Side-chain swaps in a minibinder against the toxin RelE

The target is the bacterial addiction module toxin RelE: MKYKIEITEDVKTDLSWFKAQERKEILTGIKEQLLHEPMKETRNRKKLRDNSVAPWELRLGKYRIFYQVDNDIVTVVVISVGMKKHNILYIRGKEIKI

The starting design is a 90-residue minibinder: QKLAKIIEKAVKKLLKIAKKNKKKKSKTIKVEVTLPGGLIVEVTLSGGNIFEIKPYRKSKKGKKKPSKSLAKKISKAFRKLFNKKIYRLV

The predicted pose of the binder on its target:
Amino acid sequence: MKYKIEITEDVKTDLSWFKAQERKEILTGIKEQLLHEPMKETRNRKKLRDNSVAPWELRLGKYRIFYQVDNDIVTVVVISVGMKKHNILYIRGKEIKI
Amino acid sequence: QKLAKIIEKAVKKLLKIAKKNKKKKSKTIKVEVTLPGGLIVEVTLSGGNIFEIKPYRKSKKGKKKPSKSLAKKISKAFRKLFNKKIYRLV
Repeated sequence: MKYKIEITEDVKTDLSWFKAQERKEILTGIKEQLLHEPMKETRNRKKLRDNSVAPWELRLGKYRIFYQVDNDIVTVVVISVGMKKHNILYIRGKEIKI
Repeated sequence: QKLAKIIEKAVKKLLKIAKKNKKKKSKTIKVEVTLPGGLIVEVTLSGGNIFEIKPYRKSKKGKKKPSKSLAKKISKAFRKLFNKKIYRLV
């Protein structure tokens, strides 16, 4: 089953904090990794505990993509995009704790 | 018509709750919206965003899922009104 993938205006802003090549890498990874079985836990896709960011996390190297899945409309919505540096998560340069 | 107006009012209320939820650094909250025909929509919000939308009807034995068609219509309506600027990648 192939999912639609959507991003929010906030994610467009998150992505603007990355260089053009980084944005291409992130968007490619999102398309490759979330089209199928976005709610199957793997090494790279994790269901998160209660938090203020998103219910799901995708790990793409140092990048972290936070998303939600709505199975009633077969859609993944990307909520936030950040990166880890020295094991600390940053979104738009701000340290975020999950 | 009448259902559409009810959903619109519910989403406006959800937007206010989501704004407060984002500012207070609250983690997850659940909001119930009552619709005609005994339909209840449980919306999970965190960080100002919808995490989950679960429509159901109450019965003597608990929660009963609506049809797939109705669930799809509800989810589309809530998300469209809540998130006006969404961009499709695929």

The site centres on the RelE strand running from K4 to I7. Binder residues Y87, L89 and V90 pair with this strand through backbone hydrogen bonds and also reach the target's helical residues E9, K12, L27, K31 and L35. Binder F51 rests against the target loop spanning D50 to P55, while the binder's second helix lies across target Q68, D70 and I73.

All structures here are models, and the effects on binding are computed estimates that no experiment has tested. Each variant is compared with the baseline, the best design up to that point.

1. S26G reduces predicted binding, and the baseline stands. Serine and glycine alike only graze target S52 from this binder loop, but neighbouring K27 loses its contact with target D50, and binder T28 its backbone hydrogen bond to the same residue. Glycine's flexibility may loosen the loop that positions them.

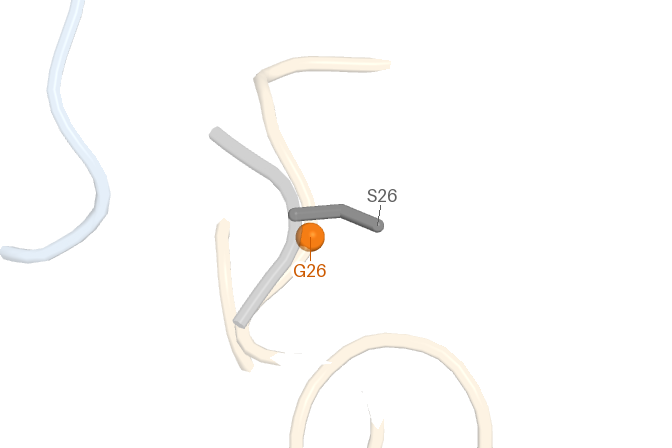
S26G, with no target residue near enough to draw; close-ups show the old side chain in gray, the new in orange and target residues in blue. Dashes in these pictures mark polar contacts in a single prediction; the discussion ignores those that don't recur across predictions.

2. K25P improves predicted binding and becomes the baseline. The lysine has no lasting contact with RelE, whereas the proline brushes target S52. So light a touch explains little, and the benefit may instead come from proline restricting the backbone of the binder loop.

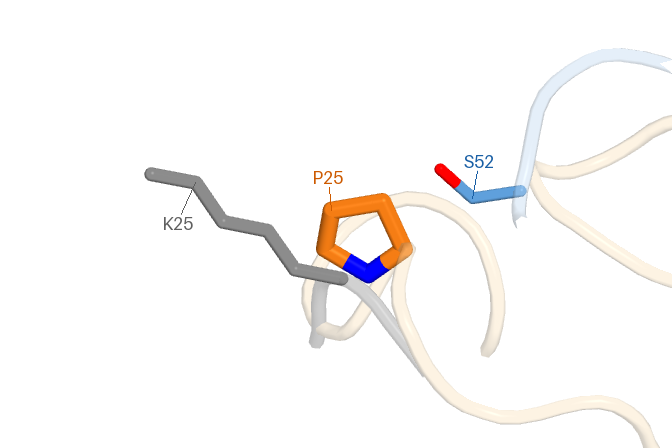
K25P beside target S52.

3. K72G scores below the baseline and is dropped. In the binder's second helix, lysine lies against target I73, while glycine only skims target D72 and I73. The swap probably costs both nonpolar contact and helix stability.

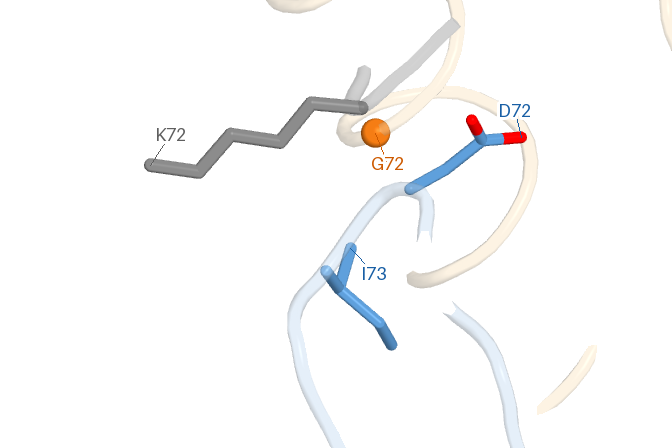
K72G with target D72 and I73.

4. N49F is expected to reduce affinity sharply and is not kept. The asparagine, in the binder's third strand, rests on target I79. With phenylalanine the binder cannot be placed reliably, so new contacts are unknown, but the ring may be too large for the space.

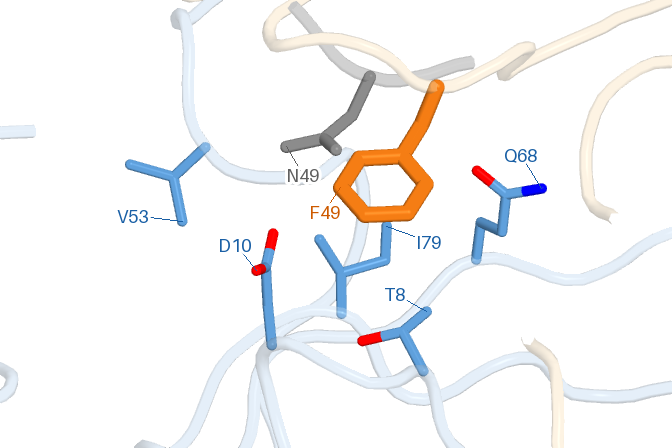
N49F among target T8, D10, V53, Q68 and I79.

5. L89V scores far below the baseline, so leucine stays. Binder L89 pairs its backbone with target I5 and nestles against the hydrophobic target residues I5, I7 and L27. The variant yields no trustworthy complex; the shorter valine plausibly fails to fill this patch.

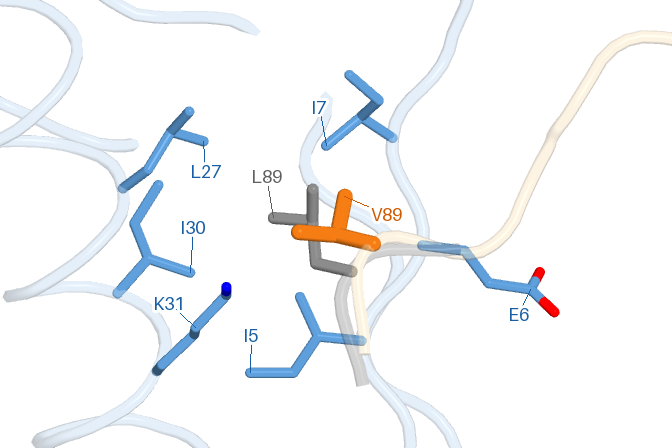
L89V facing target I5, I7, L27, I30 and K31.

6. With P55N, predicted binding is reduced, and the swap is discarded. Either residue in the binder's third strand makes only marginal contact with target D72. However, binder A71 loses its contact with target D72, and binder S75 its hydrogen bond to target D70, suggesting that proline indirectly helps seat the second helix.

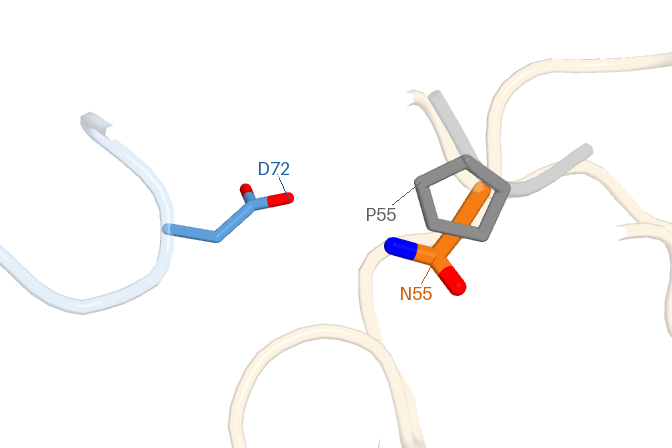
P55N near target D72.

7. F51V greatly reduces predicted binding, leaving the baseline in place. The binder's phenylalanine lies across V53, A54 and P55 of the target loop, and with valine no dependable binding arrangement emerges. A small branched side chain probably cannot cover the nonpolar surface that the ring spans.

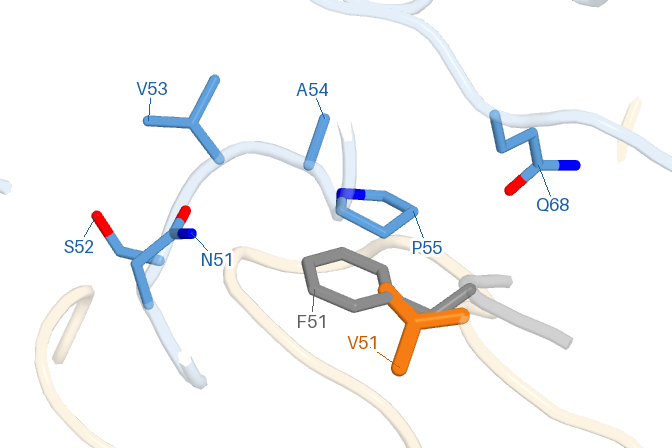
F51V with target residues N51 to P55 and Q68.

8. R79Y scores far below the baseline and is set aside. Arginine in the binder's second helix hydrogen-bonds to target Q68 and lies against target D70, forming a salt bridge. Tyrosine instead meets target I73 and V77. Elsewhere, binder N49 gains a hydrogen bond to the backbone of target V53, binder F51 touches target N51, and binder K85 pairs its backbone with target E9. These scattered gains may reflect an unfavourable shift of the binder to accommodate the rigid ring.

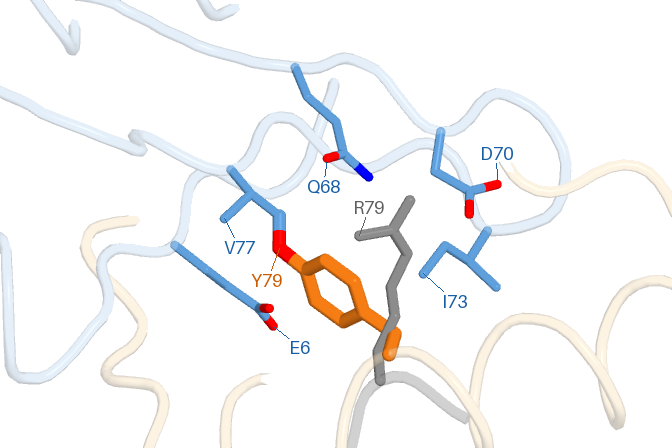
R79Y among target E6, Q68, D70, I73 and V77.

9. I50L is expected to reduce affinity greatly, and isoleucine is retained. Binder I50 hydrogen-bonds to target Q68 through its backbone, and the variant's placement is uncertain. That contact does not explain the loss, since leucine offers the same backbone, though isoleucine's stronger preference for strands may matter.

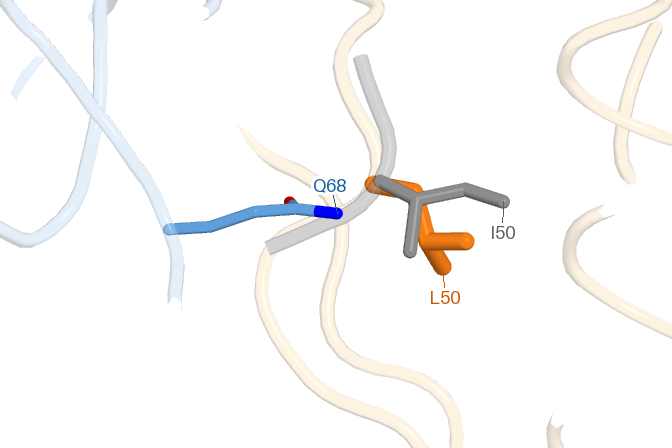
I50L next to target Q68.

10. For L89A, predicted binding is strongly reduced, and the baseline holds. Alanine removes most of the side chain that meets target I5, I7 and L27, and the modelled complex becomes unreliable. Together with L89V, this suggests that strand pairing here needs the support of leucine's hydrophobic reach.

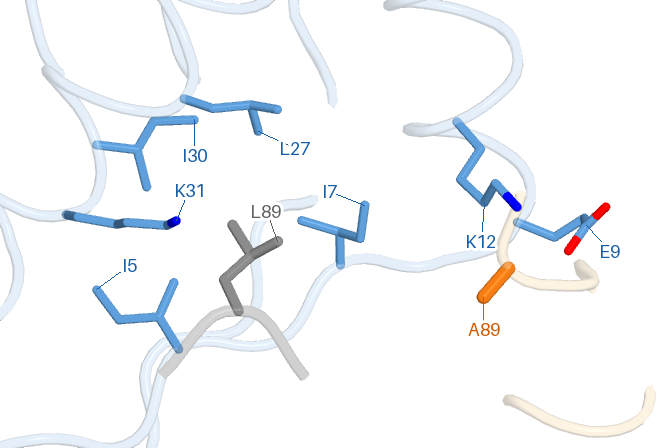
L89A laid onto the earlier design's pose, with target residues including I5, I7 and L27.

11. R79L is expected to enhance affinity and is carried forward. Leucine keeps contact with target D70 while giving up the salt bridge and the hydrogen bond to target Q68, and binder S75 gains contact with target I73. Arginine's polar bonds thus appear dispensable, and a compact, helix-favouring side chain may fit where tyrosine's ring does not.

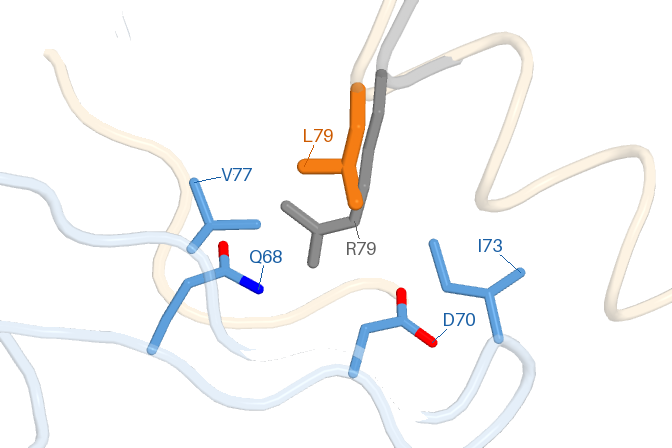
R79L with target Q68, D70, I73 and V77.

12. N49G scores far below the baseline and is rejected. Glycine removes the binder side chain that meets target I79, and no reliable placement remains. Since both enlargement and removal fare badly, the position may need asparagine's particular size or polarity.

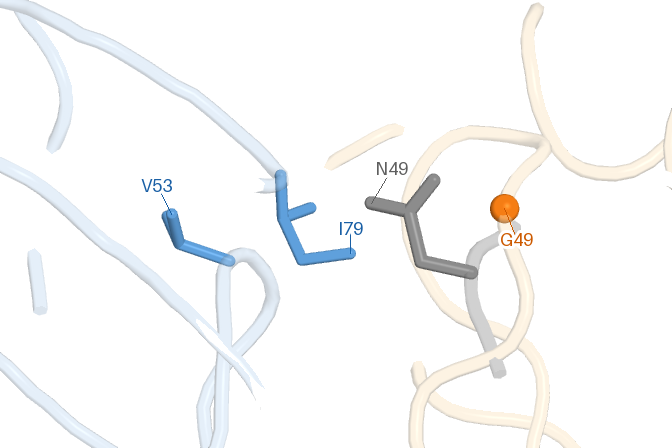
N49G beside target V53 and I79.

13. N49F, now on the baseline carrying L79, again greatly reduces predicted binding and is dropped. As before, asparagine's contact with target I79 gives way to a complex too uncertain to interpret. The altered helix evidently does not make the ring acceptable.

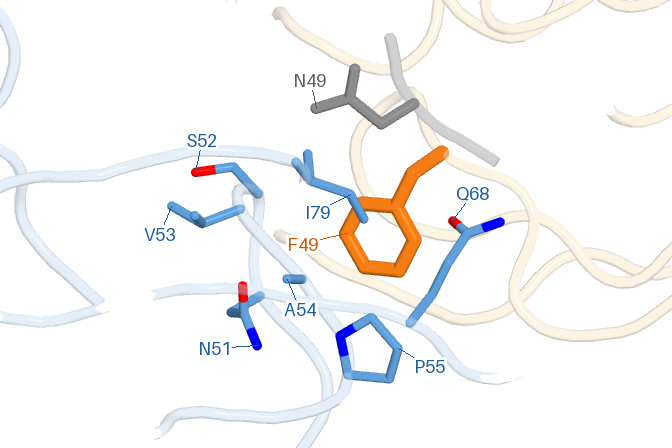
N49F with target residues N51 to P55, Q68 and I79.

14. I86L scores above the baseline and is adopted. In the loop preceding the binder's last strand, isoleucine only grazes target E6 and I7, whereas leucine settles against target E6 and T8. The two are the same size, so branching farther from the backbone probably gives the closer fit.

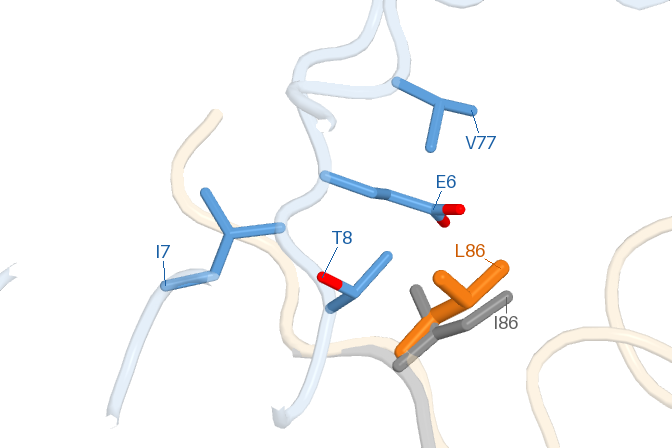
I86L among target E6, I7, T8 and V77.

15. K76R leaves predicted binding essentially unchanged, and lysine stays. The binder's lysine touches target I73 lightly; arginine contacts it more fully and forms a salt bridge with target E6. Binder R88, however, loses its own bridge to that glutamate, so gain and loss may cancel.

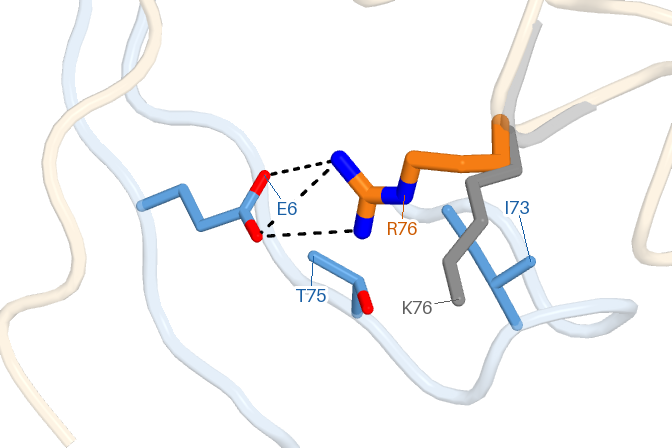
K76R with target E6, I73 and T75.

16. V90Q scores about level with the baseline and is not carried forward. The binder's terminal residue keeps its backbone pairing with target I5 and its contacts with target I5 and L35, losing only target K31. Glutamine's methylene groups may stand in adequately for valine.

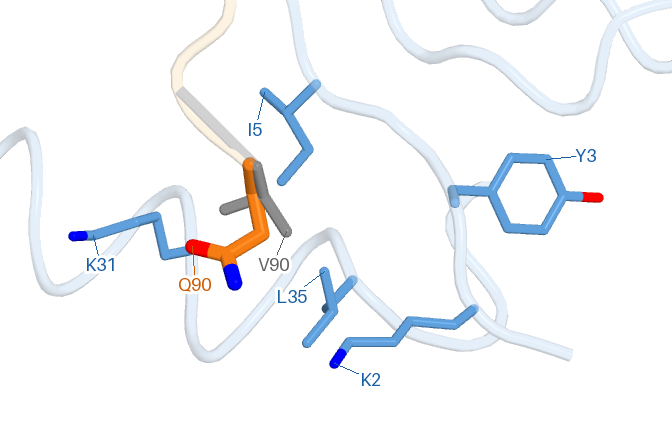
V90Q near target K2, Y3, I5, K31 and L35.

17. Y87E is expected to reduce affinity severely, so tyrosine remains. Binder Y87 pairs its backbone with target I7, lies against target I7, E9 and K12, and hydrogen-bonds to that glutamate. The variant has no credible bound arrangement, perhaps because it both loses the ring and brings a negative charge near target E9.

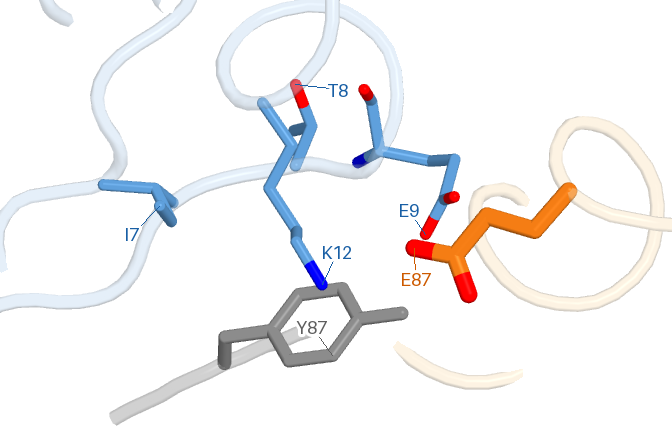
Y87E laid onto the earlier design's pose, with target I7, T8, E9 and K12.

The best design overall carries K25P/R79L/I86L and scores far above the start in predicted binding: QKLAKIIEKAVKKLLKIAKKNKKKPSKTIKVEVTLPGGLIVEVTLSGGNIFEIKPYRKSKKGKKKPSKSLAKKISKAFLKLFNKKLYRLV

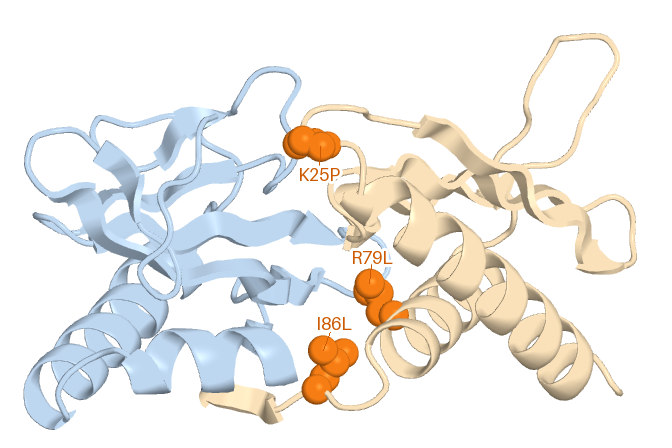
The whole final complex, with RelE in pale blue, the binder in pale orange and the side chains of K25P/R79L/I86L as orange spheres.

The predictions favour a binder that pairs a strand with RelE I5 and I7 and supports it with well-fitted side chains: tyrosine at binder position 87 beside target E9 and K12, leucine at 89 against target I5, I7 and L27, and leucine at 86 against target E6 and T8. In the binder's third strand, they favour an aromatic ring at 51 over target V53 to P55, isoleucine at 50, and asparagine at 49 against target I79. In its second helix, leucine is preferred at 79 beside target D70, with lysine retained at 72 against target I73. Prolines at binder positions 25 and 55 appear to help indirectly, while 76 tolerates arginine and 90 glutamine.

The same predictions argue against shrinking binder F51 or L89, replacing Y87 with an acid, placing an aromatic ring at 49 or 79, or introducing glycine at 26, 49 or 72. On this modelled surface, side-chain fit and a well-held backbone seem to count for more than additional polar bonds.